# Tuning a helical minibinder against gp17

The target was the tail completion protein gp17, and the sequence used may represent one domain of it.

Target sequence: MIKKINLIDLHEAIKNKLEEKTDLRAYDVVPEDVKAPFLSLQCVGKEDSSTKTMFIEKFMFYIHCFAEGDSSTKIYDVINKVEEALTEDIELPSEYNLVNQVEEGIVQIITETETFEKRAILEYSFNICYGFKCKI

The binding site spanned a hydrophobic stretch of strands, the neighboring loops and an acidic patch on a helix. A 74-residue minibinder met it with two helices.

Starting binder: VIEYYYYDEEEDIIDFLMFMAQMIQQMINQFRYLMKRADKKGDKKKKKKIKKNFKKKFKKFKKLYEEFLELFLP

Predicted starting complex, target first:
């Protein structure tokens, strides 16, 4: 019986790696009164990425980077911290096999008009293999 | 009926080997990129970590290959 990873476990693994390596908090829901810099995680989807012989799912996440907007250097520093942190694979429970972790790139860099905070959206994908298929 | 595989041995082997080749090529490309980046910064600690992570990933693919052989070519 193949047990698929749940999103809670995957989210926690990404959060833990980011917080450990960047020293920034990574939120699911950003609390009020949180001051930049910080991170927010968003699962944007998953899709079947199976091969003929293997059962694989691809999970896509956005990592939102937040920085004070008084300088572009600050958002670039946060981006660099996330990119450096995720040069290492996330750590999953041993029953799951992470076969690929991909830095998809920067989706967007935005300046919020009301707050003048800067926000960058980075996309990462995670391919998780659950095992080999049985042939009929 | 219990377990019956009506498999095409050649197709299954080719499919798996193509997947492995793609993953290894991506791993090599990432390794080269990260090593060049670390070289430009003169970061010896980062270079050592990159090599360690590469070895760890390679071991995972070797284990996956061995598992394929046991299940599909017993």
């Amino acid at each position: 019986m193949i047990k698929k990873i749940n999103l809670i476990d995957l989210h926690e693994a990404i959060k833990n790696k980011l917080e450990e390596k960047t020293d920034l908090r990574a939120y699911d829901v950003v609390p009020e009164d949180v001051k930049a810099p910080f991170l927010s995680l968003q699962c944007v989807g998953k899709e079947d990425s199976s091969t003929k012989t293997m059962f694989i799912e691809k999970f896509m996440f956005y990592i939102h980077c937040f920085a004070e907007g008084d300088s572009s250097t600050k958002i670039y520093d946060v981006i660099n911290k996330v990119e450096e942190a995720l040069t290492e694979d996330i750590e999953l429970p041993s029953e799951y096999n992470l076969v690929n972790q991909v830095e998809e790139g920067i989706v967007q860099i935005i300046t919020e008009t009301e707050t003048f905070e800067k926000r960058a959206i980075l996309e990462y994908s995670f391919n998780i293999c659950y095992g080999f298929k049985c042939k009929i | 009926v219990i377990e019956y595989y009506y498999y095409d041995e050649e197709e299954d082997i080719i499919d798996f080997l193509m997947f492995m080749a793609q993953m290894i090529q991506q791993m090599i490309n990432q390794f080269r990129y990260l090593m060049k980046r670390a070289d430009k910064k003169g970061d010896k600690k980062k270079k050592k970590k990159i090599k360690k992570n590469f070895k760890k990933k390679f071991k995972k693919f070797k284990k996956l290959y061995e598992e394929f052989l046991e299940l599909f070519l017993p």

All structures and binding effects here are computed estimates that only experiments could confirm. Each trial applied two mutations to the best design so far. Target residues are identified as such, and all others belong to the binder.

## The polar edge and the hydrophobic strands

The first trial combined Q26E and N53E. Q26 hydrogen-bonded to target N100, and N53 grazed target E88. With both mutations, predicted association seemed to hold, and neither was kept. E26 preserved the hydrogen bond, while E53 lay against target E88, where added contact may have been offset by charge repulsion.

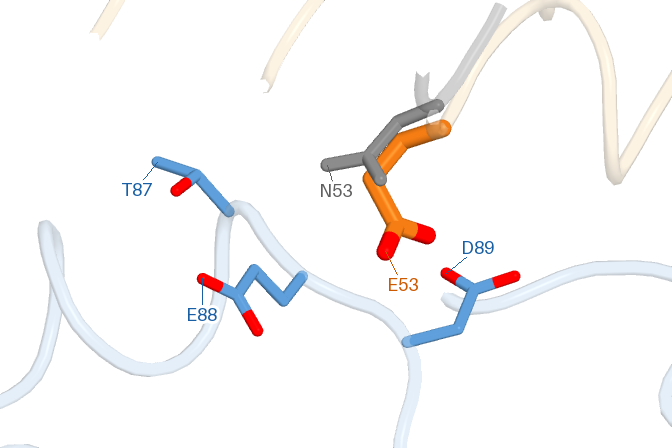
N53E near target T87, E88 and D89, with the old side chain gray, the new one orange and target residues blue. Dashes in these pictures mark polar contacts in a single prediction; only those that persist from model to model count as bonds in the text.

Next came F19W and L64M. F19 rested on target T51, M54 and I56, and L64 on target M54 and F132. According to the model, the pair likely enhanced binding, and both were carried forward. W19 also reached target V99, M64 shifted to that same valine, and K60 gained a hydrogen bond to the backbone of target L98. The larger indole ring plausibly covered the hydrophobic strands more fully, though either mutation could have contributed.

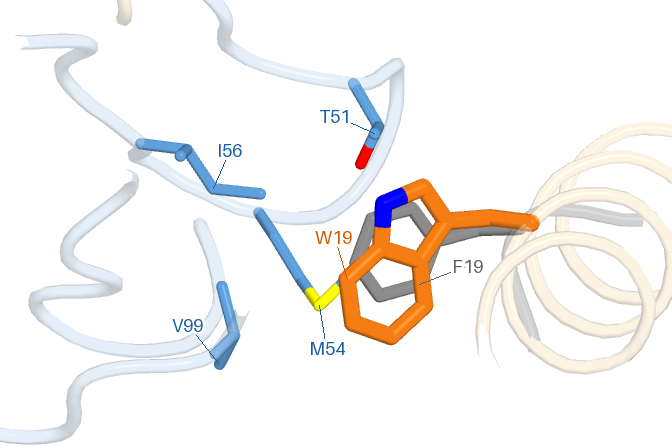
F19W with target T51, M54, I56 and V99.

## The loops beside the strands

Y5F was paired with the reversal W19F. Y5 now lay along target K52, T53 and K133 through I136, while W19 covered the strands. This binder was predicted to bind far more weakly than the best design so far. Both phenylalanines kept their predecessors' neighbors, although M64 moved from target V99 to M54 and L71 lost a backbone hydrogen bond to target K135. The contacts did not readily explain so large a drop.

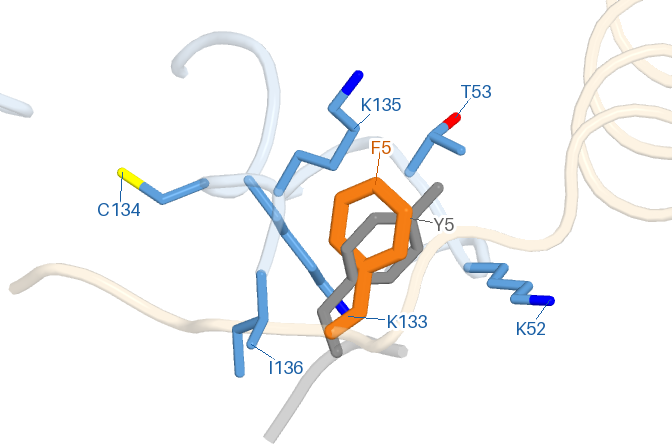
Y5F with target K52, T53, K133, C134, K135 and I136.

Y5T removed the ring at position 5 and came with L73F, at a position with no steady target contact. Predicted binding was judged equivalent, and neither was adopted. Neither new residue held on to the target, and D12 lost its salt bridge to target K52. Y5 therefore looked dispensable, which cast suspicion on W19F in the preceding trial.

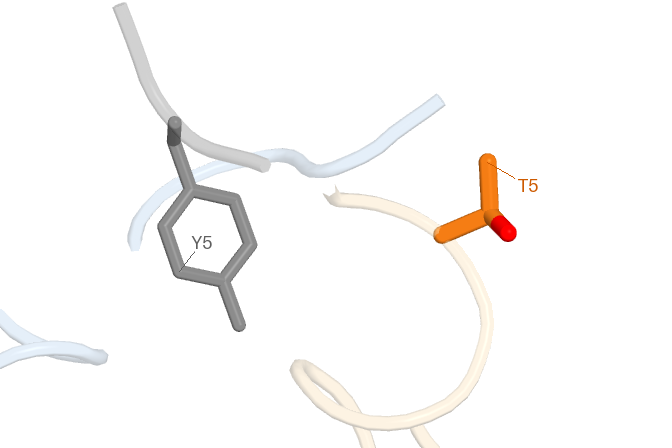
Y5T, with the old binder overlaid on the new pose and no target residue near enough to draw.

E11V and Q26H replaced a salt bridge to target K52 and the hydrogen bond to target N100. The modelled interaction was essentially undisturbed, and the pair was set aside. V11 still touched the lysine, while H26 only brushed the asparagine. Exposed polar bonds compete with water, which may explain why these mattered little.

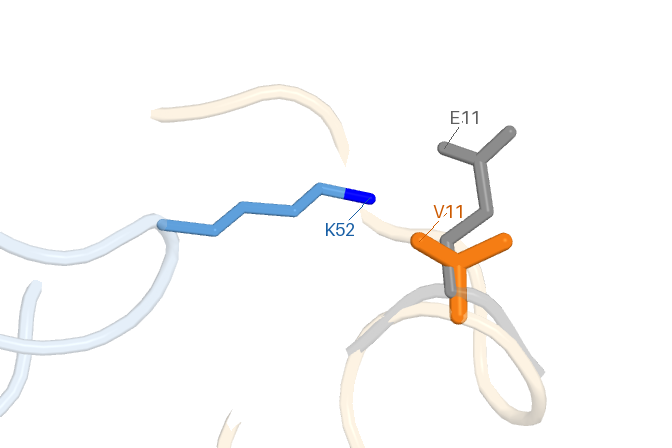
E11V beside target K52.

W19M and F72Y changed the tryptophan on the strands and a phenylalanine lying against target T53, F132 and K135. Predicted association deteriorated sharply. The model could not place this binder reliably, so no new contacts could be read. Losing the broad indole surface or bringing a hydroxyl into a hydrophobic contact could each have been responsible.

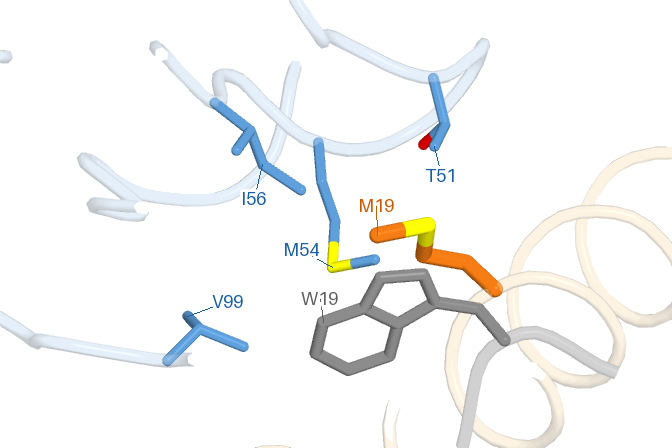
W19M with target T51, M54, I56 and V99.

## Around the acidic helix

Y6M and R37H altered a contact with target I136 and a salt bridge to target E84. The model suggested no real effect on binding, and neither was retained. M6 made a backbone hydrogen bond to target K52, H37 made no lasting contact, and E11 lost its salt bridge. Neither original side chain appeared essential.

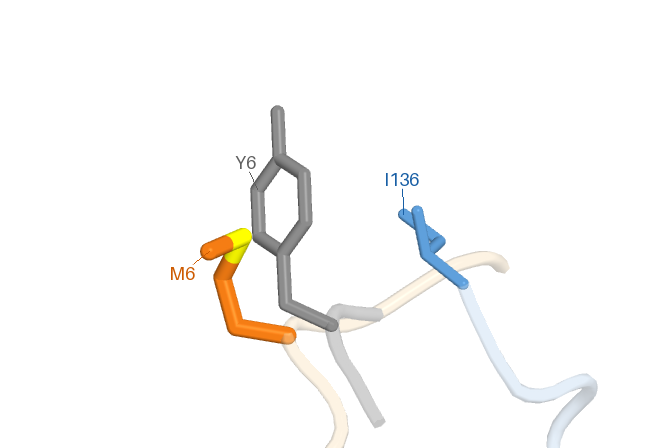
Y6M near target I136.

The next trial joined K49G and K56R. K49 formed a salt bridge with target E88 but also sat near the positive target K21, and K56 skimmed target E91. This binder was expected to bind about as strongly as the best design so far, which stayed unchanged. G49 lost contact, and R56 merely grazed target D89. Removing an attraction and a repulsion together may have evened out.

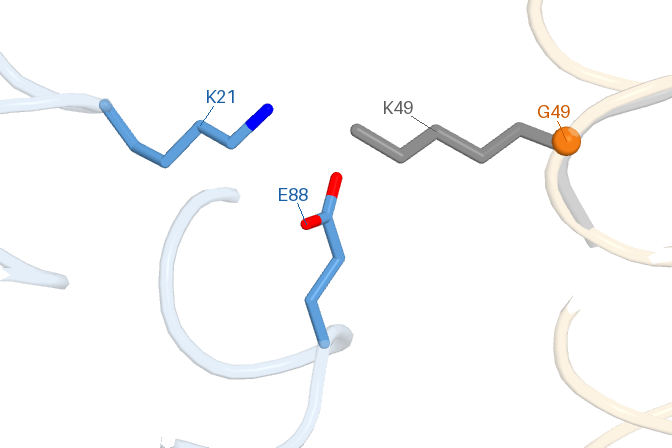
K49G with target K21 and E88.

Y33K and K52R changed two binder residues that had no steady contact with the target. Predicted binding was judged better, and both were kept. K33 hydrogen-bonded to the backbone of target E103, while R52 remained unengaged. Nearby, M23 settled onto target V99 and made a backbone hydrogen bond to target N100, although R37 lost its bridge to target E84. A long, positive side chain plausibly suited this acidic region, but K33 was not tested alone.

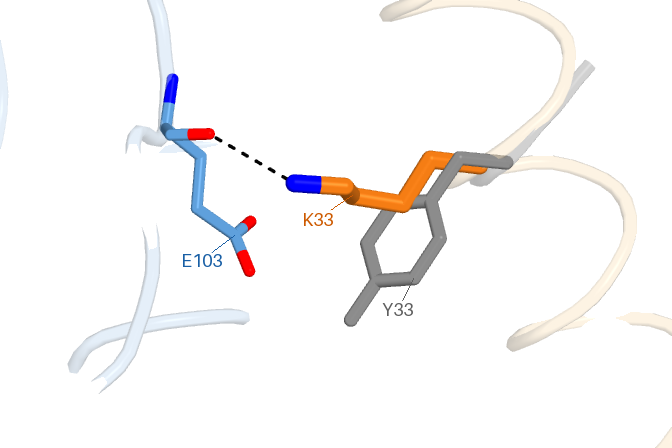
Y33K near target E103, with the old binder overlaid on the new pose.

## The aromatic contacts and their borders

W19F was tried again, now with F72I. W19 still covered the strands, and F72 still met target T53, F132 and K135. The modelled interaction was severely undermined. F19 retained the same neighbors, but I72 made no steady contact. Smaller side chains may have left both patches poorly covered, and the two effects could not be separated.

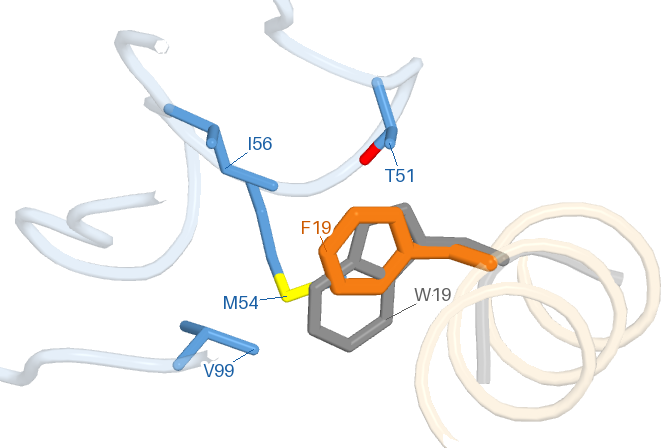
W19F with target T51, M54, I56 and V99.

L34H came with L71I. L34 touched target T87, while L71 touched target F132 and made a backbone hydrogen bond to target K135. Predicted association seemed to improve, and both mutations went forward. H34 stayed on target T87 and added a hydrogen bond to target E103, while I71 kept only the F132 contact. Histidine can both pack and donate a hydrogen bond, so it probably suited this polar border better than leucine, though I71 may have helped.

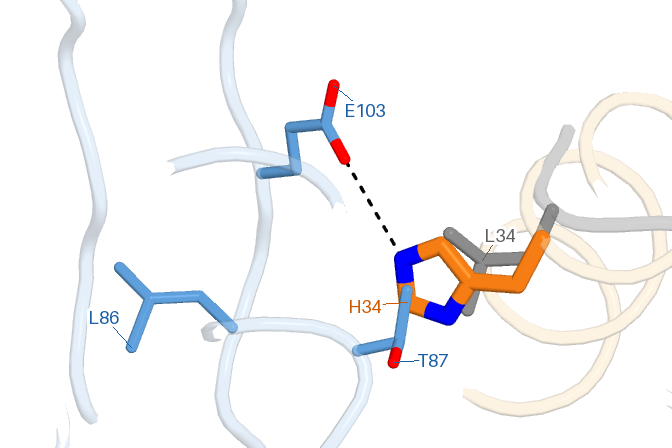
L34H with target L86, T87 and E103.

I2N and F68Y altered a residue with no lasting contact and a ring lying on target T53 and F132. The model indicated that binding was likely unchanged, and the pair was dropped. N2 remained unengaged and Y68 kept both contacts, suggesting room for a hydroxyl there. D12 again lost its salt bridge at no evident cost.

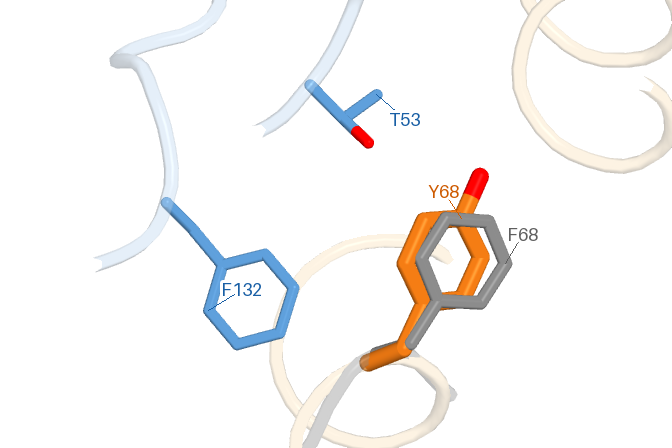
F68Y with target T53 and F132.

M23F was combined with F72N. M23 sat on target V99 with a backbone hydrogen bond to target N100, and F72 occupied the patch around target F132. This binder was predicted to bind much more weakly. F23 touched both V99 and N100 without the hydrogen bond, and it apparently displaced F61 from target V99. N72 made only a hydrogen bond to target K135, probably a poor substitute for aromatic packing.

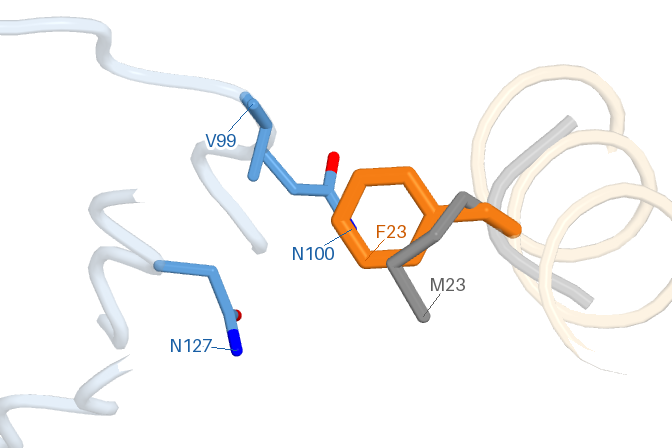
M23F with target V99, N100 and N127.

## The strand edge and the flanking charges

M23L and K60H changed that methionine and the lysine bonded to the backbone of target L98. Predicted binding was judged worse. Like F23, L23 touched target V99 and N100 but lacked the backbone hydrogen bond, while H60 bonded to target N97 instead. F61 again left target V99, and F16 left target F132. Flexible, unbranched methionine may fit here better than a branched or ring-shaped side chain, although neither replacement was isolated.

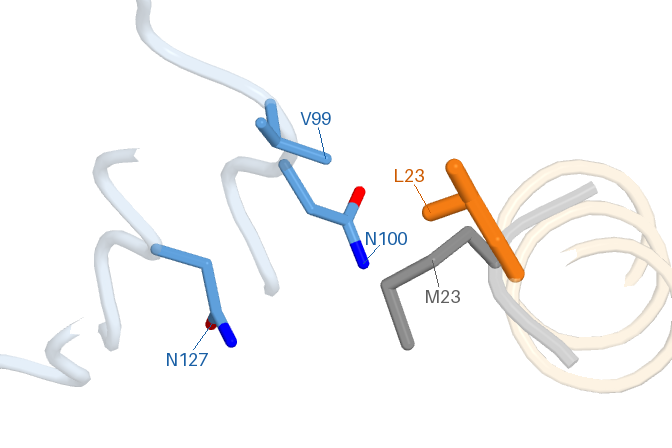
M23L with target V99, N100 and N127.

K41R and K57L replaced lysines that formed salt bridges with target E84 and D89, respectively. The modelled interaction was weakened. R41 kept its bridge, added one to target E83 and hydrogen-bonded to target N80. L57, however, hardly reached target D89, and M23 lost its backbone hydrogen bond. Leaving the aspartate without its positive partner may have outweighed the arginine's gains.

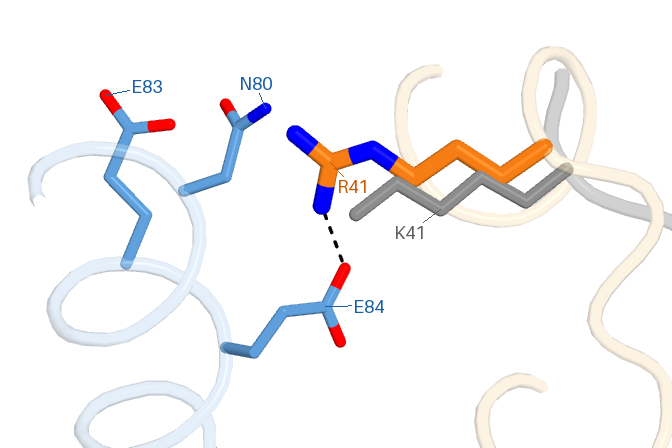
K41R with target N80, E83 and E84.

D12P was paired with M64D. D12 touched target T53 and formed a salt bridge with target K52, while M64 by now only skimmed target M54, N97, C129 and F132. Predicted association deteriorated greatly. P12 scarcely touched target T53, and D64 hydrogen-bonded to target N97. The salt bridge had been lost harmlessly before, so likelier causes were proline straining the first helix or a charge sitting beside hydrophobic residues.

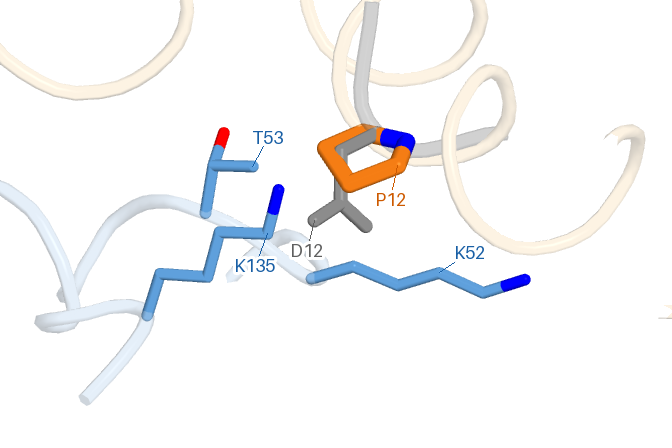
D12P with target K52, T53 and K135.

## What the target asks of a binder

The best design overall carried F19W, Y33K, L34H, K52R, L64M and L71I. It had a confidently modelled interface and was predicted to bind far better than the starting binder.

Final binder: VIEYYYYDEEEDIIDFLMWMAQMIQQMINQFRKHMKRADKKGDKKKKKKIKRNFKKKFKKFKKMYEEFLEIFLP

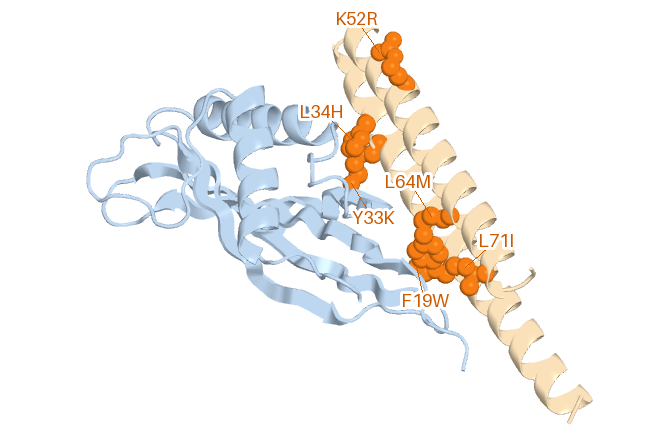
The final complex, with the target pale blue, the binder pale orange and side chains that differ from the start shown as orange spheres.

The predictions favored a hydrophobic center, with tryptophan at binder position 19 over target T51, M54, I56 and V99, methionine at 23 beside target V99, and phenylalanine at 72 against target T53 and F132. F16, F61, I71 and an aromatic ring at 68 completed that surface. Along the polar border, they favored hydrogen-bond donors at 33 and 34 facing target E103, lysine at 57 facing target D89, and lysine at 60 reaching the backbone of target L98. Positions 5, 6, 11, 26, 37 and 49 were more forgiving.

The changes to avoid were shrinking W19, replacing F72 or M23, removing the charge at 57, and placing proline at 12 or aspartate at 64. Because mutations always came in pairs, each of these preferences remains an inference from the predictions.